The target was tetraacyldisaccharide 4'-kinase from Vibrio ishigakensis, possibly a single domain of it.

Target sequence: MAINLVTGEKKPVTELGTLAAIAAIGHPPRFFNTLEQMHAEVLVTKGFTDHKALSADDIKPLMKETQSLIMTEKDAVKCRDFAEDNWWYLPVSANISQENTKTVLDKINEVLKEYGS

Starting nanobody (VHH), numbered sequentially along the chain: QVQLVESGGGLVQAGGSLRLSCAVSGRILRNYALGWFRQAPGKEREFVATITWIEGKTLYADSVKGRFTISRDTAKNMVFLQMNSLKIEDTALYYCAVALNIPDDISELLGFVQYWGQGTQVTVSS

Every structure and outcome here was computed, and no binding was measured.

Under the N31F swap, interaction with the target was predicted to be disfavoured. Asn31, in the binder's CDR1, had rested against Val44 and Thr45 on a target strand and hydrogen-bonded to the Thr45 backbone. The mutant could not be placed reliably on the target. A phenyl ring cannot make a side-chain hydrogen bond, and it may also have been too bulky for this spot.

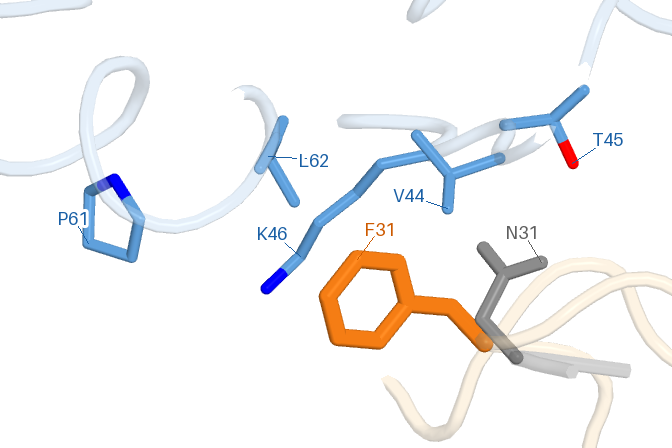
N31F near target Val44, Thr45 and Lys46, with the old side chain gray, the new one orange and target residues blue. In every panel, a dashed line is a polar contact in that particular model; a bond that most other predictions lack is treated as absent in the text.

N101Q yielded a binder expected to grip the target less firmly than the parent sequence, still the starting design. Asn101, in CDR3, had met the same strand further along, lying against Lys46 and hydrogen-bonding to the backbone of Gly47. The mutant's binding position was uncertain. Glutamine keeps the amide but adds a methylene, so reach probably mattered here.

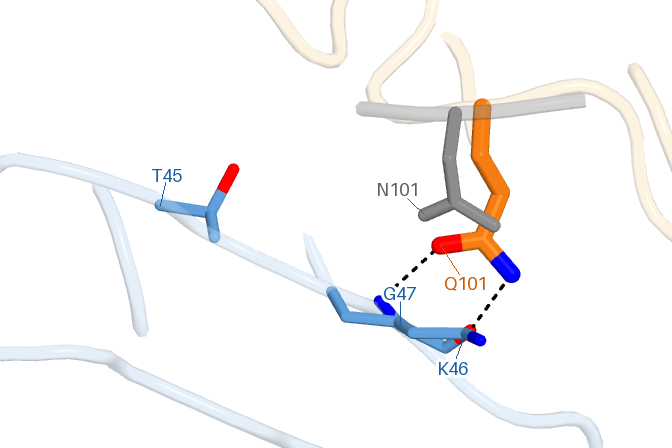
N101Q beside target Thr45, Lys46 and Gly47.

For F112Q, predicted affinity was lower than that of the parent sequence. The ring of Phe112, also in CDR3, had covered target Gly47 and Phe48, and no dependable complex emerged with glutamine. Glycine leaves an exposed stretch of backbone on which a flat ring can lie, and a flexible polar side chain was presumably a poor substitute.

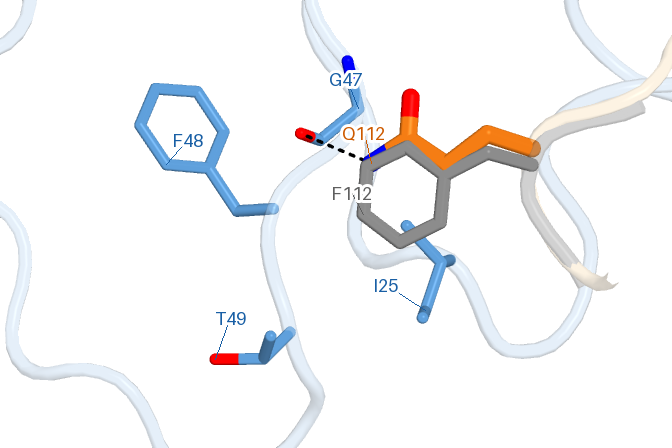
F112Q with target Ile25, Gly47, Phe48 and Thr49.

The verdict on N101L was a predicted loss. Leucine is roughly the shape of asparagine but has no amide to bond with the target's Gly47 backbone, and the model could not settle on an arrangement for this mutant. Together with the glutamine result, this suggested that the position needed both polarity and the right length.

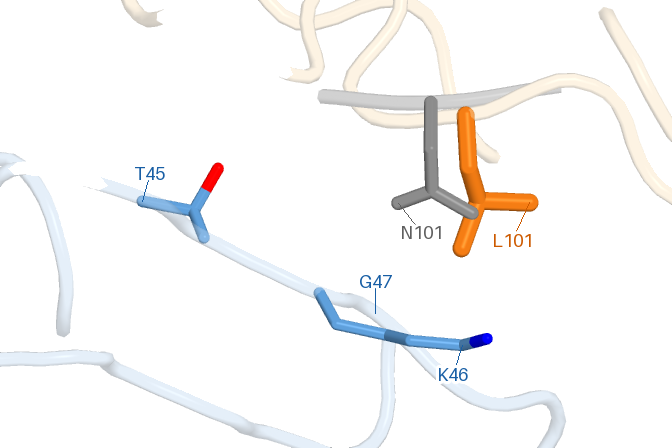
N101L next to target Thr45, Lys46 and Gly47.

Binding after L110R was predicted to be stronger, and this mutant became the parent sequence. Neither leucine nor arginine at this CDR3 position touched the target consistently. The new contacts appeared elsewhere, between binder Leu29 and target Leu43 and between binder Leu100 and target Thr45. Replacing a hydrophobic side chain with a charged one may have changed how the loop sat, but the contacts did not reveal a direct cause.

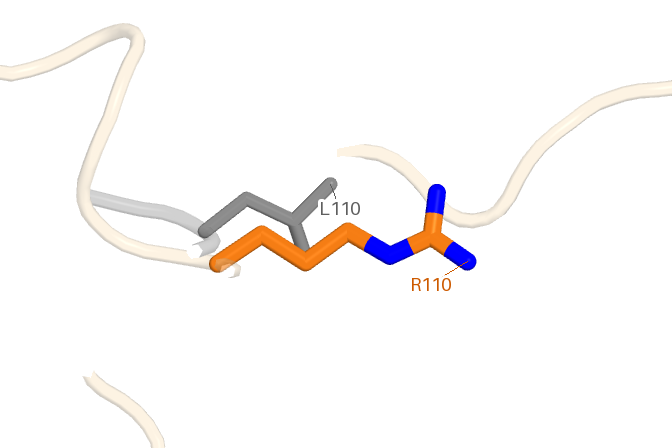
L110R on the binder, with no target residue close enough to be drawn.

With L100V added, the modelled interaction was favoured, and the parent sequence now carried L110R+L100V. Leu100, in CDR3, had touched target Pro28, Pro29, Phe32 and Thr45, with its backbone hydrogen-bonded to Thr45. Valine kept only the contact with Phe32, on a target helix. The salt bridge from binder Asp104 to target Lys52 also disappeared, as did the contacts of binder Glu108 and Phe112 with target Thr49.

These losses did not explain the improvement. One possibility is that a shorter, beta-branched side chain fitted more easily between the helical surface and the strand.

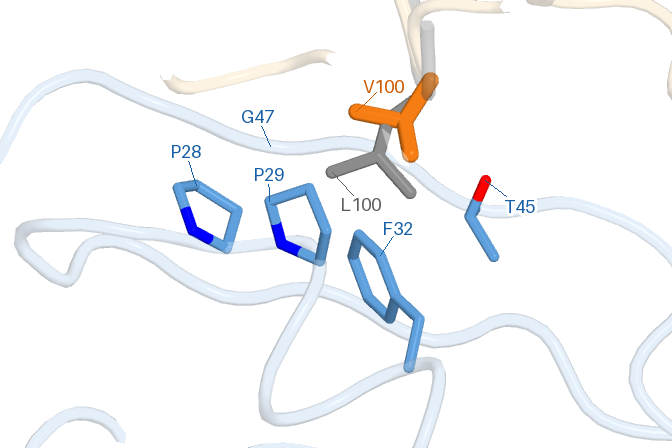
L100V among target Pro28, Pro29, Phe32, Thr45 and Gly47.

On this new background, N101Q gave a binder predicted to hold the target far less firmly than the parent sequence. Gln101 still hydrogen-bonded to the target's Gly47 backbone, but it lay against Gly47 instead of Lys46. Binder Asn31 gained a hydrogen bond and close contact with target Thr45, and Val100 also reached that residue. Keeping the Gly47 bond was therefore not enough, perhaps because the longer side chain could make it only by shifting the loop.

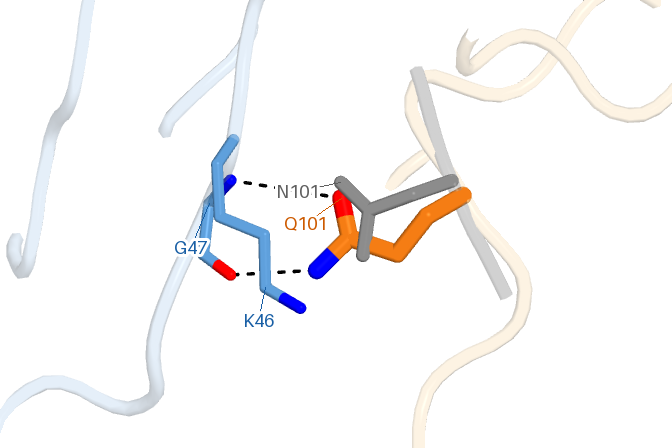
N101Q with target Lys46 and Gly47, the old binder laid onto the new pose.

The computed affinity of N101T was far below that of the parent sequence, and its placement on the target was unreliable. Threonine is polar, but it is shorter than asparagine and branches next to the backbone. Its hydroxyl probably could not reproduce the amide's bond to target Gly47 while maintaining the fit against Lys46.

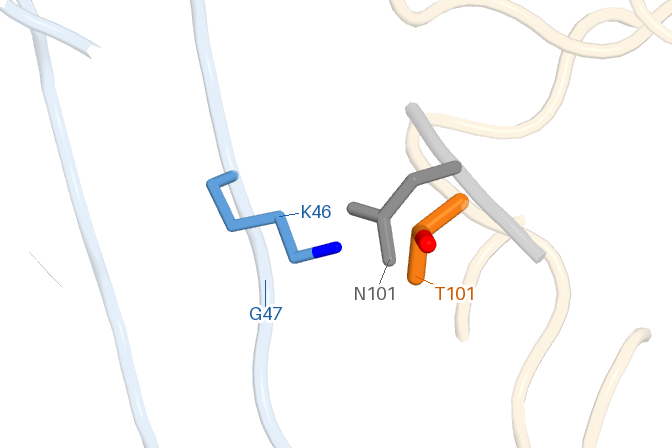
N101T near target Lys46 and Gly47, the mutant laid onto the earlier design's pose.

V113Y was judged a large predicted loss. Val113, in CDR3, had only grazed target His27 and Pro29, and the tyrosine mutant produced no convincing complex. Light contact evidently did not guarantee spare room. The large ring may have crowded Pro29 or disturbed the neighbouring binder residues Phe112 and Gln114, both of which lay on the target.

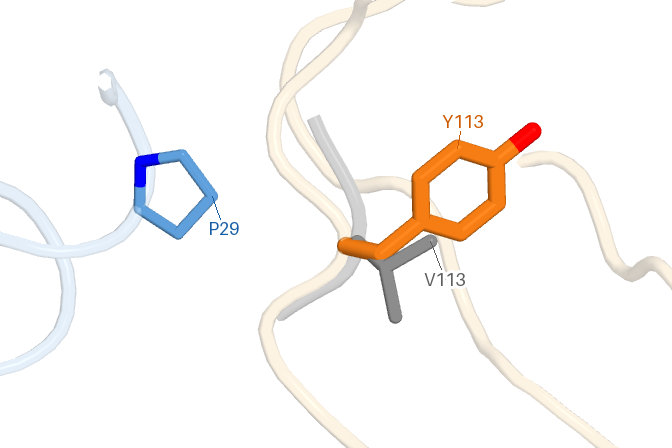
V113Y beside target Pro29, the mutant laid onto the earlier design's pose.

Binding after F112L was predicted to be much weaker. In the parent sequence, Phe112 spanned target Pro28, Gly47 and Phe48. Leucine retained the first two but lost Phe48, and a new contact between binder Glu108 and target Thr49 did not compensate. Hydrophobicity alone seemed insufficient, pointing to a need for the ring's reach and flat face.

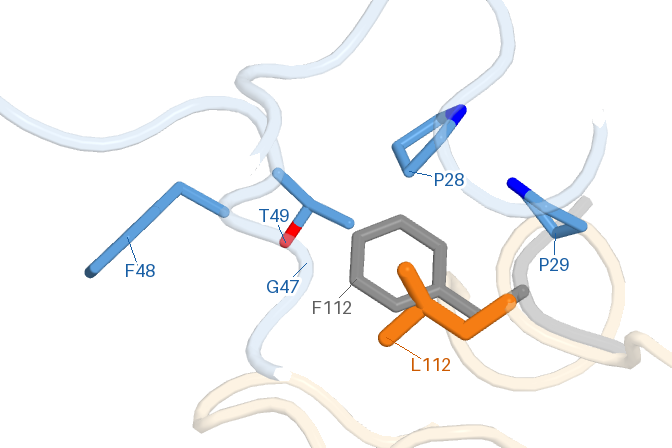
F112L against target Pro28, Pro29, Gly47, Phe48 and Thr49.

Under R30S, the predicted interaction was essentially unaffected, and the parent sequence kept its arginine. Arg30, in CDR1, had formed a salt bridge with target Glu65 in the starting design but only brushed it in the current parent. Serine made a similarly faint contact with target Val44. The charge pair appeared to contribute little on this background, as is common for exposed salt bridges.

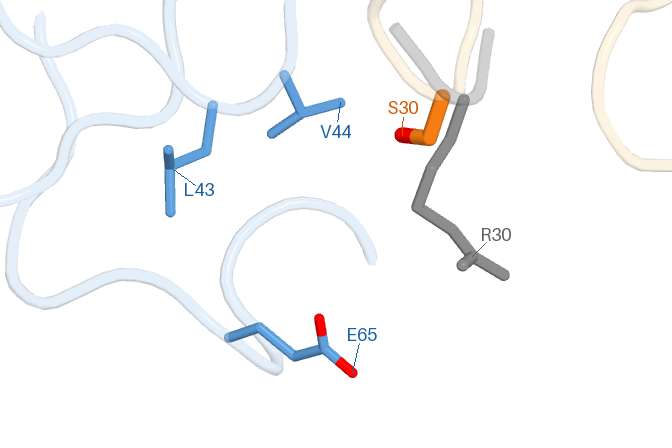
R30S near target Leu43, Val44 and Glu65.

F112I produced a binder expected to grip far less firmly than the parent sequence. The model found no trustworthy arrangement to replace the one in which Phe112 covered target Pro28, Gly47 and Phe48. Isoleucine is nonpolar, but its bulk sits close to the backbone, and like leucine it probably could not span that patch.

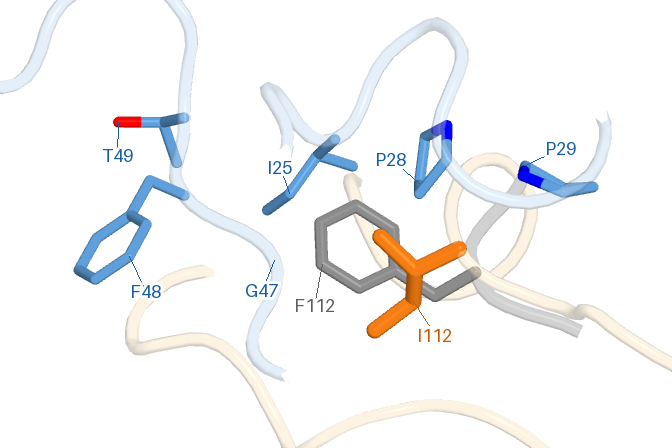
F112I with target Ile25, Pro28, Pro29, Gly47, Phe48 and Thr49.

For F112P, modelled affinity was far lower than for the parent sequence, and the mutant's position was again uncertain. Proline's small ring closes onto its own backbone, so it offers little of the surface that phenylalanine had presented to target Pro28, Gly47 and Phe48. Its restricted backbone angles may also have distorted CDR3.

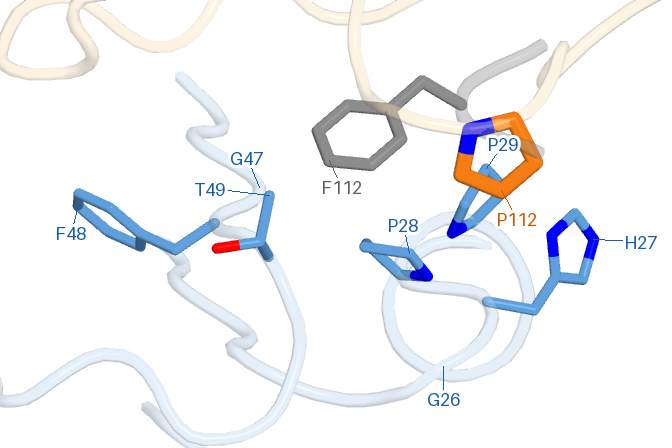
F112P near target Pro28, Gly47 and Phe48, the mutant laid onto the earlier design's pose.

The predicted verdict on R27W was a loss. Arg27, in CDR1, had hydrogen-bonded to the backbone of Val42, in the target loop leading into the strand. Tryptophan made no lasting contact with the target. A long, flexible hydrogen-bond donor seemed better suited to this exposed backbone than a rigid indole ring.

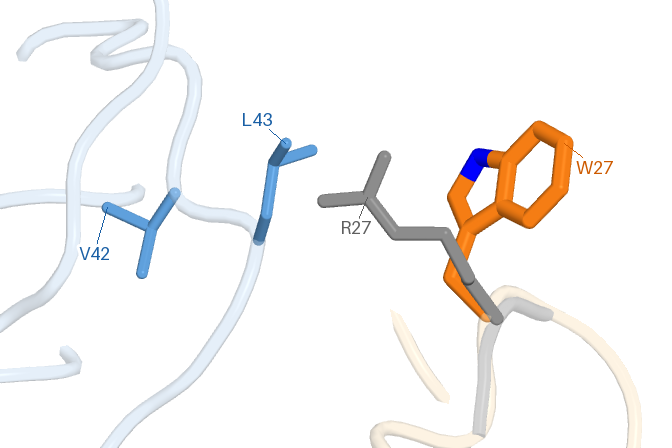
R27W beside target Val42 and Leu43.

Binding after G111N was computed to be stronger, so the swap joined L110R+L100V in the parent sequence. Gly111, in CDR3, had hydrogen-bonded through its backbone to target His27, and asparagine preserved that bond without adding a contact of its own. Next door, binder Phe112 regained its contact with target Thr49. Asparagine tolerates many of the turn conformations that glycine adopts while being less flexible, so it may have steadied the loop that presented the ring.

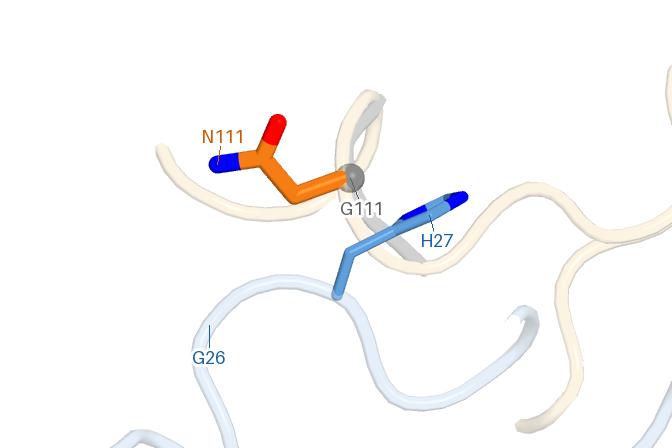
G111N next to target Gly26 and His27.

Under V100F, the modelled interaction was strongly disfavoured. Val100 had rested against target Phe32, and although a second aromatic ring might in principle have stacked there, the mutant could not be positioned with any certainty. Valine had outperformed leucine and now phenylalanine, which suggested limited space between the target's helical surface and strand.

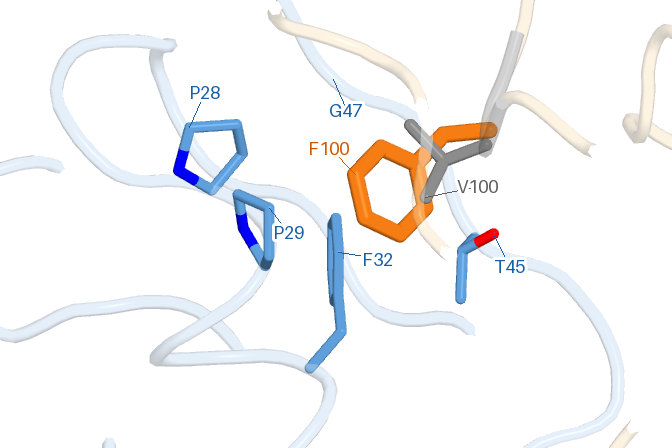
V100F among target Pro28, Pro29, Phe32, Thr45 and Gly47.

F112Q, made on the L110R+L100V+G111N background, yielded a binder predicted to grip far less firmly than that parent sequence. Phe112 had covered target Pro28, Gly47, Phe48 and Thr49, whereas glutamine touched only Gly47. Binder Gln1 also lost its contact with target Glu36. Elsewhere, binder Asn31 met target Val44, the Val100 backbone bonded to target Thr45, and Asn111 bonded to the target's Gly26 backbone. These scattered additions apparently could not replace the surface buried by the ring.

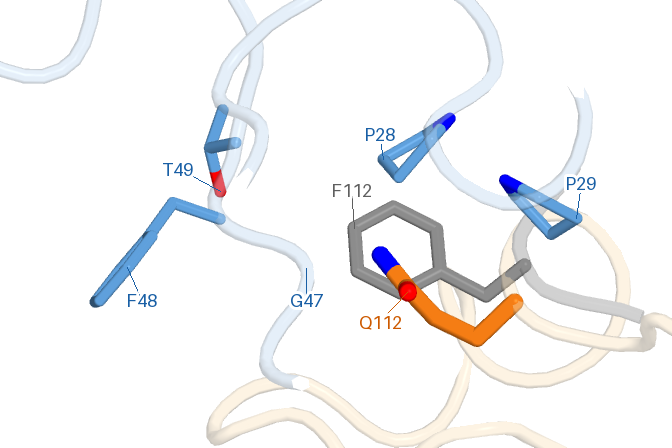
F112Q against target Pro28, Pro29, Gly47, Phe48 and Thr49.

The best design overall was L110R+L100V+G111N, with all three swaps in CDR3. It was predicted to bind far better than the starting nanobody, and its interface was modelled with confidence.

Final sequence: QVQLVESGGGLVQAGGSLRLSCAVSGRILRNYALGWFRQAPGKEREFVATITWIEGKTLYADSVKGRFTISRDTAKNMVFLQMNSLKIEDTALYYCAVAVNIPDDISELRNFVQYWGQGTQVTVSS

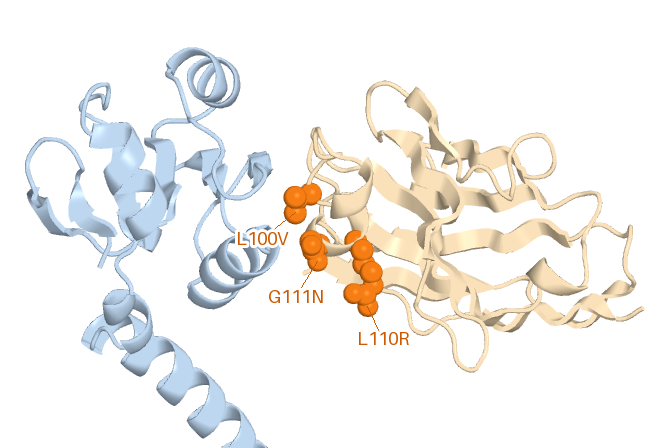
The final complex, with the target pale blue, the binder pale orange and the side chains that differ from the start as orange spheres.

The predictions favoured a binder that engaged both the target strand from Val44 to Phe48 and the helical surface from Pro28 to Glu36. Along the strand, they preferred asparagine at binder positions 31 and 101, bonding to the backbones of target Thr45 and Gly47. They also preferred phenylalanine at 112, spread over target Pro28, Gly47, Phe48 and Thr49, although no other aromatic residue was tried there. Against target Phe32, a compact valine at 100 fared best. Arginine at 110 and asparagine at 111 appeared to help indirectly, with the backbone at 111 bonding to target His27.

Other contacts in the final model were never tested by a swap. Binder Gln114 lay against target Pro29 and bonded to Asn33, binder Tyr115 and framework Gln1 bonded to target Glu36, and binder Leu29 touched target Leu43. Binder Arg30 reached target Val44, Leu62 and Glu65 in that model, though serine had done about as well on an earlier background.

The predictions argued against large aromatic rings at binder positions 27, 31, 100 and 113, against a longer, shorter or nonpolar replacement for Asn101, and against an aliphatic or polar replacement for Phe112. They favoured keeping the asparagines on the strand and the ring over Gly47 and Phe48, while adjusting the CDR3 residues around them.